Target, a DUF6385 domain-containing protein: MLNSATTLVERRTVLTAEYGTHPYEAGWASEALFFVRTNGEHPELTITPQVSPDGIDWVDHGPSITLAASEELAKLGMTHFGTWIRLHLSGASADESATIFVHLALKG

Starting nanobody: EVQLVESGGGLVQPGRSLTLSCAASGFIVENNWLGWYRQAPGKQRELVAAIVREKTHLADSVKGRFTISRDNAKNSIYLQMNSLRPEDTALYYCAAEVSRDGLAYWGQGTQVTVSS

Here is the predicted structure of the unmutated complex.
């Protein structure tokens, strides 16, 4: 049976430092697509996909992408991730904050 | 339906202790990821502690002072907070990842204020 799901992983989350998104256990899925949307002005953000065997210890899972300060939406696809997935975001600071929404679409 | 209900917050003096509780319903805590987040006004949300199965995590900012535990009989998790500091002042809330329905589950939060 084919399954699909869409979820809002981060709702209006304010970044002022490096941040890992709320973990999602995606073991049933074979592909995932994250969307990162900003609200308002923001610095350039570096977005890195991460995976975990347990939802606690994370390692990078492929290359980072950049959401430029002039852009409001970026996407990042993942495959071969096993179980737990999240995004790590860097580039925000106390002086240059960002407000984000993170959507996750999954297919299995 | 999943519900997470926090309790145990309050106003305390620096150096004192508090225990926060998060009672879960609609799922079994033993087999699921649960964690404590905190957020002060104007600050980024911080994952303070997490527990899944036999493994726990504590943020560097609280290691040695806080511990997380689970009581499967009460279907609850706890955050023991010792040696509290003013910078620990925040709304503390429980969160879980329990299903494939695509939603993160969040409690309403309990306020911890550390001041003299």
């Amino acid at each position: 049976m084919l399954n699909s799901a869409t979820t809002l992983v981060e709702r209006r989350t304010v970044l002022t430092a490096e941040y890992g998104t709320h973990p999602y256990e995606a073991g049933w899925a074979s592909e995932a697509l994250f969307f990162v949307r900003t609200n308002g002005e923001h610095p350039e953000l570096t977005i890195t996909p991460q995976v975990s065997p347990d939802g606690i210890d994370w390692v990078d899972h492929g290359p980072s992408i950049t959401l430029a300060a002039s852009e409001e939406l970026a996407k990042l696809g993942m495959t071969h991730f096993g179980t737990w997935i999240r995004l790590h975001l860097s580039g925000a600071s106390a002086d240059e904050s960002a407000t984000i929404f993170v959507h996750l679409a999954l297919k299995g | 339906e999943v519900q997470l209900v926090e309790s145990g917050g309050g106003l305390v003096q620096p150096g004192r202790s508090l225990t926060l509780s998060c009672a879960a319903s609609g799922f079994i805590v033993e087999n699921n990821w649960l964690g404590w987040y905190r957020q002060a006004p104007g600050k980024q949300r911080e994952l303070v502690a997490a527990i899944v199965r036999e493994k726990t995590h504590l943020a560097d900012s609280v290691k040695g002072r806080f511990t997380i535990s689970r009581d499967n009989a009460k279907n609850s998790i706890y955050l023991q907070m010792n040696s509290l500091r003013p910078e620990d002042t925040a709304l503390y809330y429980c969160a879980a990842e329990v299903s494939r329905d695509g939603l993160a589950y969040w409690g309403q939060g309990t306020q911890v204020t550390v001041s003299s």

The site spanned target strands and loops, including Glu10 to Tyr19, His22 to Glu25, the acidic Asp54 to Asp57 loop, and Trp84. Numbering is sequential along each chain and follows no antibody scheme. All structures and outcomes here were computed from models of the interface, and none was measured. Each design was made from, and compared with, the best one so far, called the template.

The first swap was H57K in CDR2, where histidine rested against target Ile56. The calculation disfavored it. No reliable pose emerged, though a flexible, charged lysine may have covered that hydrophobic side chain less well than a ring.

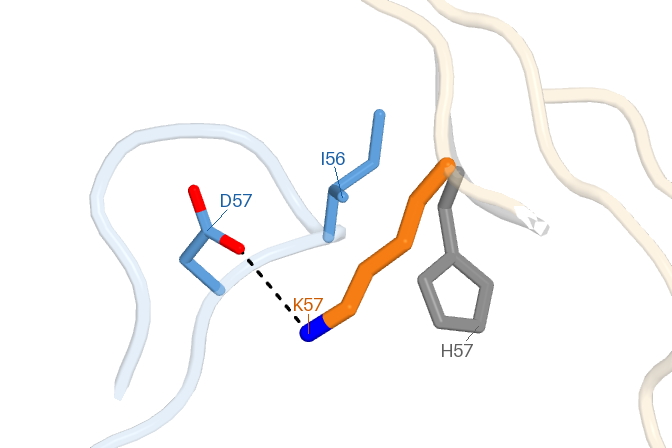
H57K near target Ile56 and Asp57, with the old side chain gray, the new one orange and target residues blue. Only one of the repeated predictions is pictured each time, with dashes for its possible hydrogen bonds; the discussion ignores those that don't recur across predictions.

A95Q replaced a CDR3 alanine that only grazed target His22. This was a large predicted loss. The binder could not be placed with confidence, and a plausible reason is that glutamine needed more room than was available.

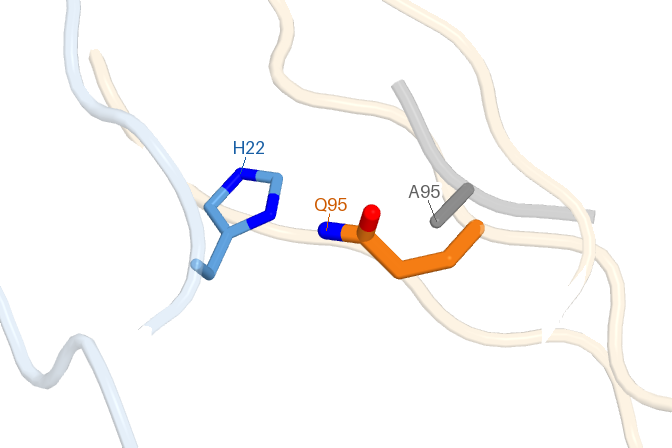
A95Q beside target His22.

K55E reversed the charge of a CDR2 lysine that lay against target Asp54 and Ile56 and formed salt bridges to Asp54 and Asp57. It was strongly disfavored by the calculation. The pose was uncertain, but a carboxylate between two aspartates would be expected to turn attraction into repulsion.

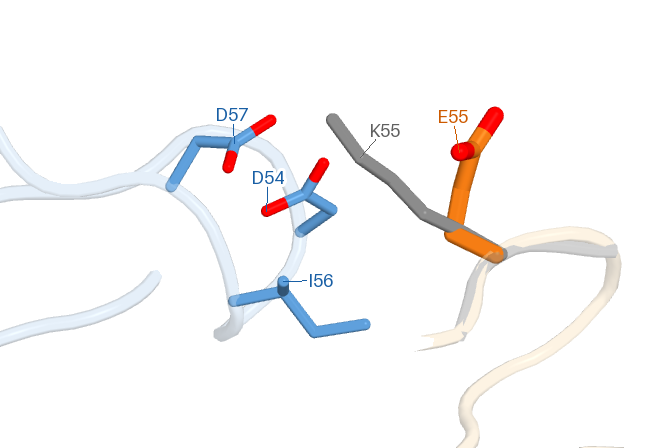
K55E laid onto the template's pose, with target Asp54, Ile56 and Asp57.

E97Y and R100V came together in CDR3. Glu97 touched target Tyr24 and Trp84 and sat near the like charge of target Glu25, while Arg100 had no lasting contact. The pair gave a predicted loss. There was no dependable pose to explain it, and neither swap could be blamed alone.

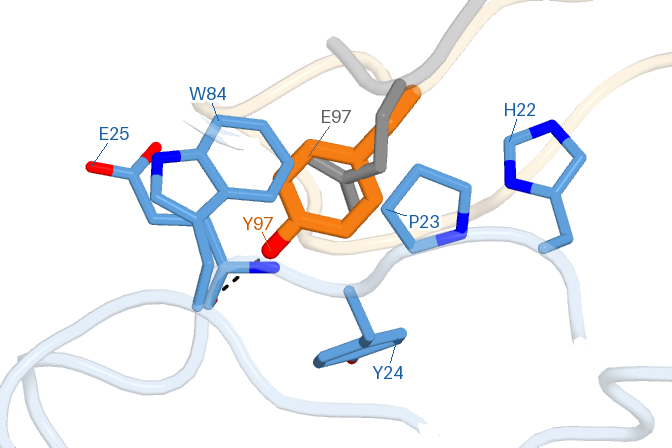
E97Y with target His22 to Glu25 and Trp84.

E97F changed only that glutamate, next to target Tyr24, Glu25 and Trp84. The calculation favored it, and it became the template. Phe97 packed against all three, probably relieving charge repulsion while giving the aromatic neighbors a nonpolar partner. Elsewhere, binder Gln44 gained a backbone hydrogen bond to target Thr16, and binder Tyr37 lost its bond to target His22.

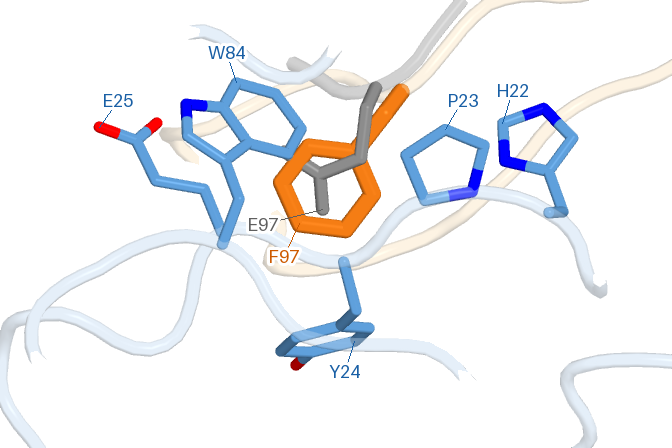
E97F with target His22 to Glu25 and Trp84.

V52P replaced the CDR2 valine that leaned on target Ile56. A large predicted loss followed. The model settled on no trustworthy pose. Proline restricts the backbone and lacks an amide hydrogen, so it may have distorted CDR2.

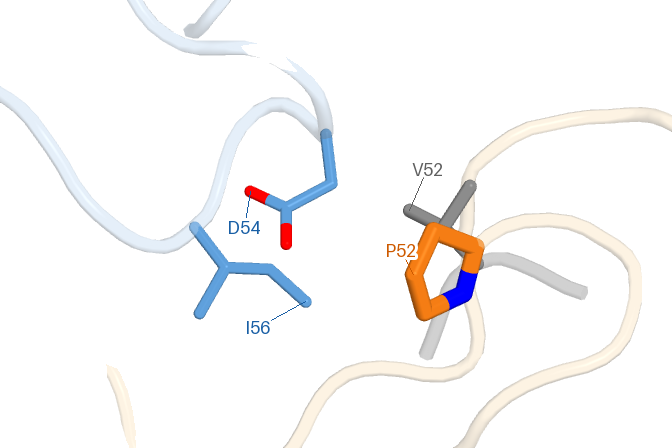
V52P near target Asp54 and Ile56.

The next design combined I28T, at a CDR1 position without steady target contact, and A104S, at a CDR3 alanine touching target His22. It was a large predicted gain, and both swaps entered the template. Ser104 hydrogen-bonded to His22, and binder Tyr37 regained its own bond there, while the recently gained Gln44 backbone bond disappeared. Thr28 still made no steady contact. Better polar pairing around the histidine is the likelier explanation, but the swaps were not tested separately.

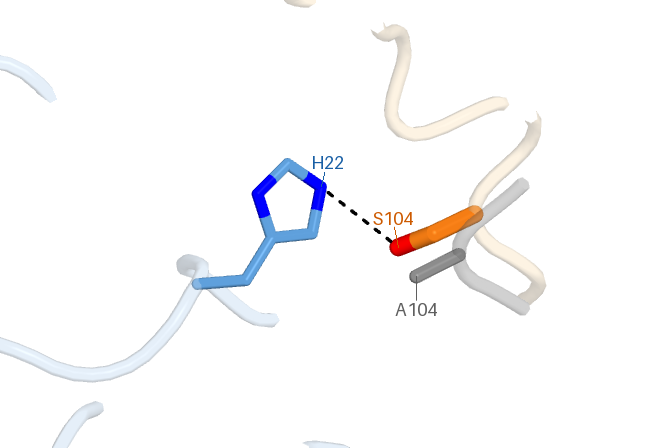
A104S beside target His22.

V52L lengthened the binder side chain on target Ile56. The prediction was essentially unchanged, so valine stayed. Leu52 reached target Asp54 and Trp84 instead, and binder Lys55 stopped packing against Asp54, which suggests an even trade.

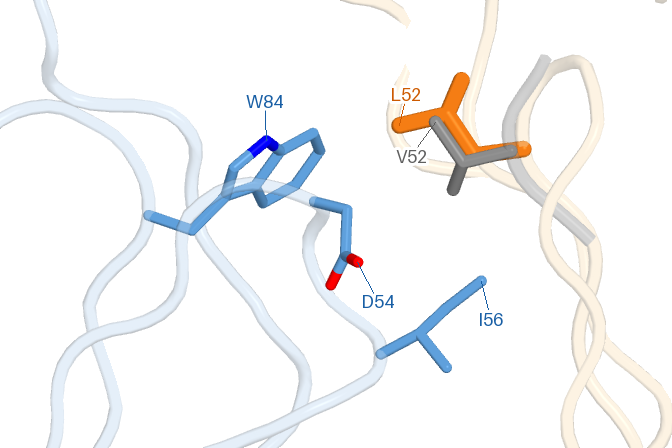
V52L among target Asp54, Ile56 and Trp84.

W33F altered the CDR1 tryptophan that lay against target His22, Pro23, Gly55 and Trp84 and hydrogen-bonded to the Gly55 backbone. The calculation strongly disfavored it. Phe33 kept the other partners but lost Gly55 entirely, and binder Arg45 lost its hydrogen bond to target Tyr19. An aromatic ring alone apparently could not replace the indole's reach and NH donor.

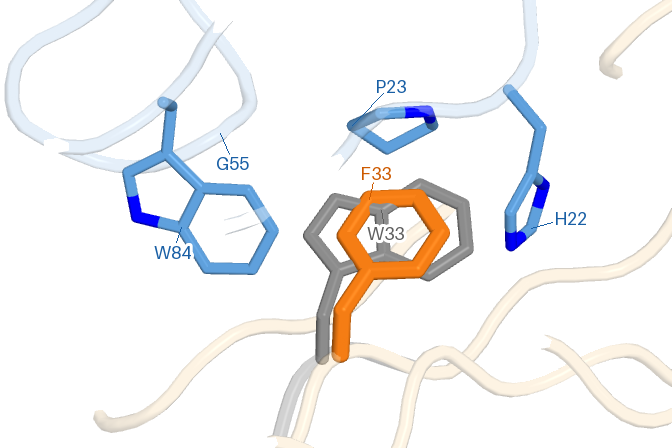
W33F with target His22, Pro23, Gly55 and Trp84.

V52L was then paired with F97L. In the template, Val52 touched target Ile56, and Phe97 touched target Tyr24, Glu25 and Trp84. The result was a large predicted loss. Leu52 again moved to Asp54 and Trp84, while Leu97 kept Tyr24 and Trp84 but left Glu25. Since V52L alone had been neutral, the cost probably came from Leu97 or from the combination, with both leucines leaning on Trp84.

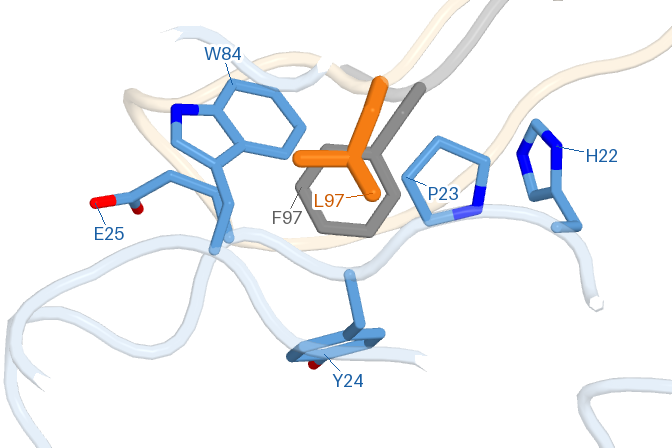
F97L with target His22 to Glu25 and Trp84.

G102R gave a side chain to a CDR3 glycine whose backbone, in this template, hydrogen-bonded to target Tyr24. This was a predicted gain and was carried forward. Arg102 retained the bond and added packing against target Trp28. Arginine's long chain and flat, charged tip both suit a tryptophan ring, which may explain the benefit.

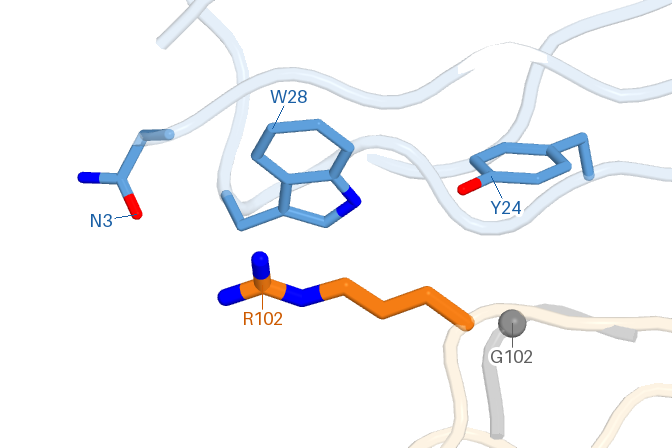
G102R near target Asn3, Tyr24 and Trp28.

V52F put a ring in place of the valine on target Ile56. It was disfavored by the calculation. Like leucine, Phe52 exchanged Ile56 for target Asp54 and Trp84, so the contacts alone did not explain the different outcomes. The bulkier, stiffer ring may have fitted less easily.

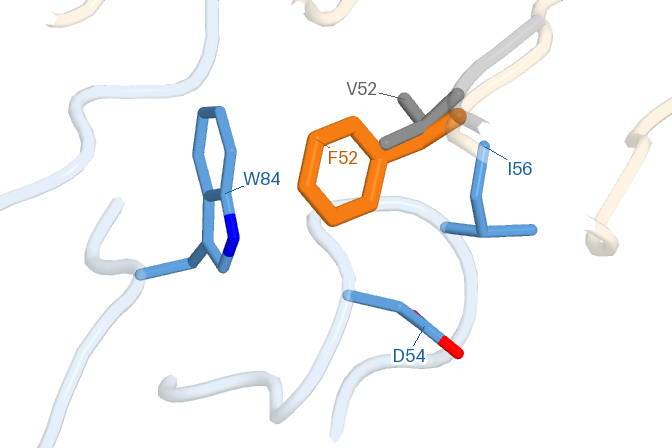
V52F among target Asp54, Ile56 and Trp84.

F97V shrank the binder residue that covered target Tyr24, Glu25 and Trp84. The calculation showed no clear preference, and the template kept phenylalanine. Val97 touched target His22 and Trp84, so a ring seemed dispensable here. The His22 contact, which leucine had not made, may have compensated.

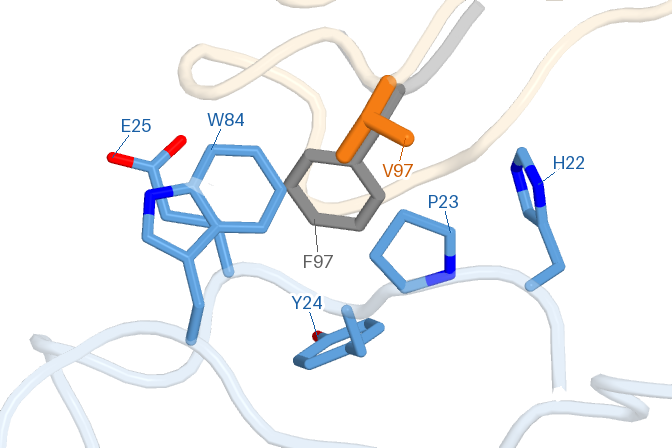
F97V with target His22 to Glu25 and Trp84.

A95S added a hydroxyl to the alanine at the edge of target His22. It brought neither a clear predicted gain nor a loss, and was not kept. Ser95 hydrogen-bonded to His22, but binder Tyr37 and Ser104 lost their bonds to it, with Ser104 now simply packing there. The histidine appeared to have exchanged partners.

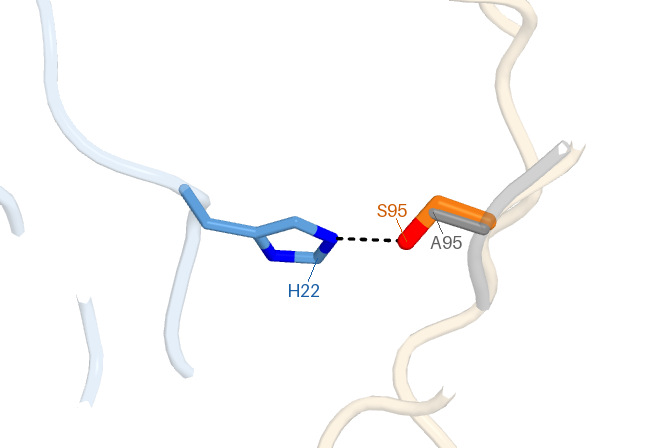
A95S beside target His22.

F97V was also tried with S104R, replacing both the ring on target Tyr24, Glu25 and Trp84 and the serine bonded to target His22. The calculation strongly disfavored this design. Val97 again touched His22 and Trp84. Arg104 packed against target Val9 and His22 and bonded to the target backbone at Leu8 and Val9, but the serine's bond was gone, as was binder Arg102's backbone bond to Tyr24. Because F97V alone had been neutral, arginine was the likely cause, at least alongside valine, perhaps by shifting CDR3.

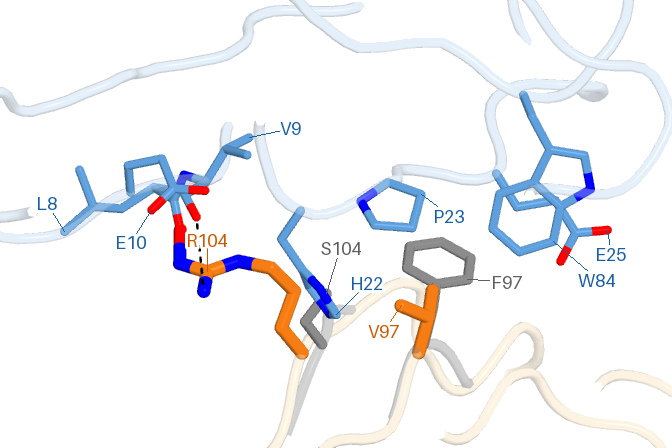
F97V and S104R with target Leu8 to Glu10, His22, Pro23, Glu25 and Trp84.

W33L and S99T changed the tryptophan on target His22, Pro23, Gly55 and Trp84, and a CDR3 serine hydrogen-bonded to target Glu25. Together they gave a predicted loss. Leu33 lost the His22 contact and the Gly55 hydrogen bond, while Thr99 kept its bond to Glu25 and added packing. The missing indole is the likelier cause, in line with W33F, although neither swap was isolated.

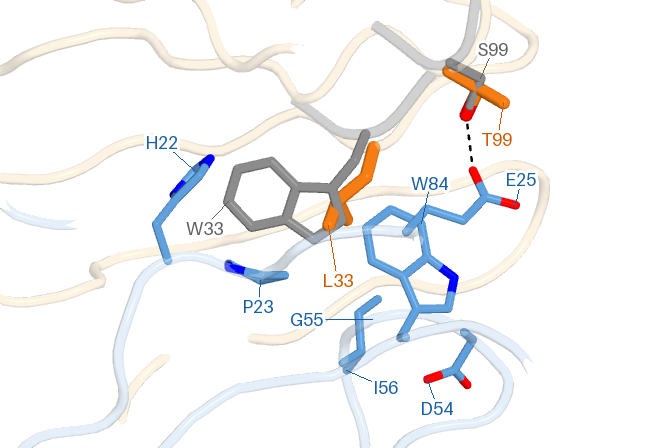
W33L and S99T with target His22, Pro23, Glu25, Asp54 to Ile56 and Trp84.

The best design overall carried I28T, E97F, G102R and A104S. It was a large predicted gain over the start, with a confidently modelled interface.

Its sequence: EVQLVESGGGLVQPGRSLTLSCAASGFTVENNWLGWYRQAPGKQRELVAAIVREKTHLADSVKGRFTISRDNAKNSIYLQMNSLRPEDTALYYCAAFVSRDRLSYWGQGTQVTVSS

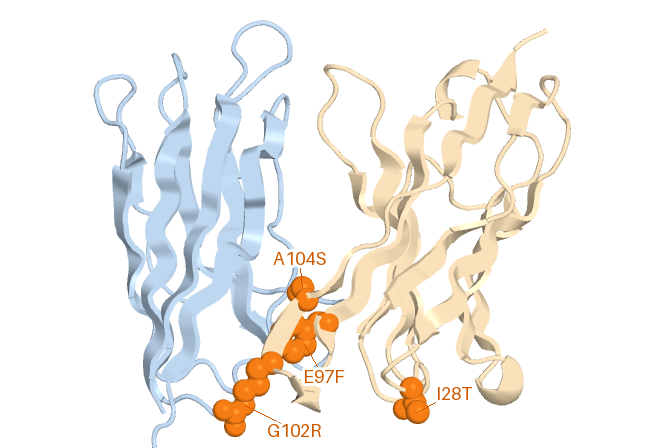
The final complex, with the target pale blue, the binder pale orange and side chains that differ from the start as orange spheres.

For this target, the predictions favored a binder that surrounded His22 and Trp84 with well-fitted side chains. That meant tryptophan at binder position 33 for packing and a bond to target Gly55, phenylalanine or valine at 97, and a small residue at 95. Binder Tyr37 and Ser104 supplied hydrogen bonds to His22, with Trp106 packed alongside, while Arg102 extended the interface to target Trp28 and Ser99 bonded to target Glu25.

At the target's acidic loop, the models favored a positive Lys55 on the binder, flanked by His57 and by valine or leucine at 52. The binder's framework residues Gln44 and Arg45 held the target's Glu10 to Tyr19 stretch, though neither was varied. The choices to avoid, by these predictions, were a negative charge at 55, lysine at 57, proline or phenylalanine at 52, glutamine at 95 and smaller residues at 33. Leucine at 97 and arginine at 104 also looked risky, although each was seen only in a pair.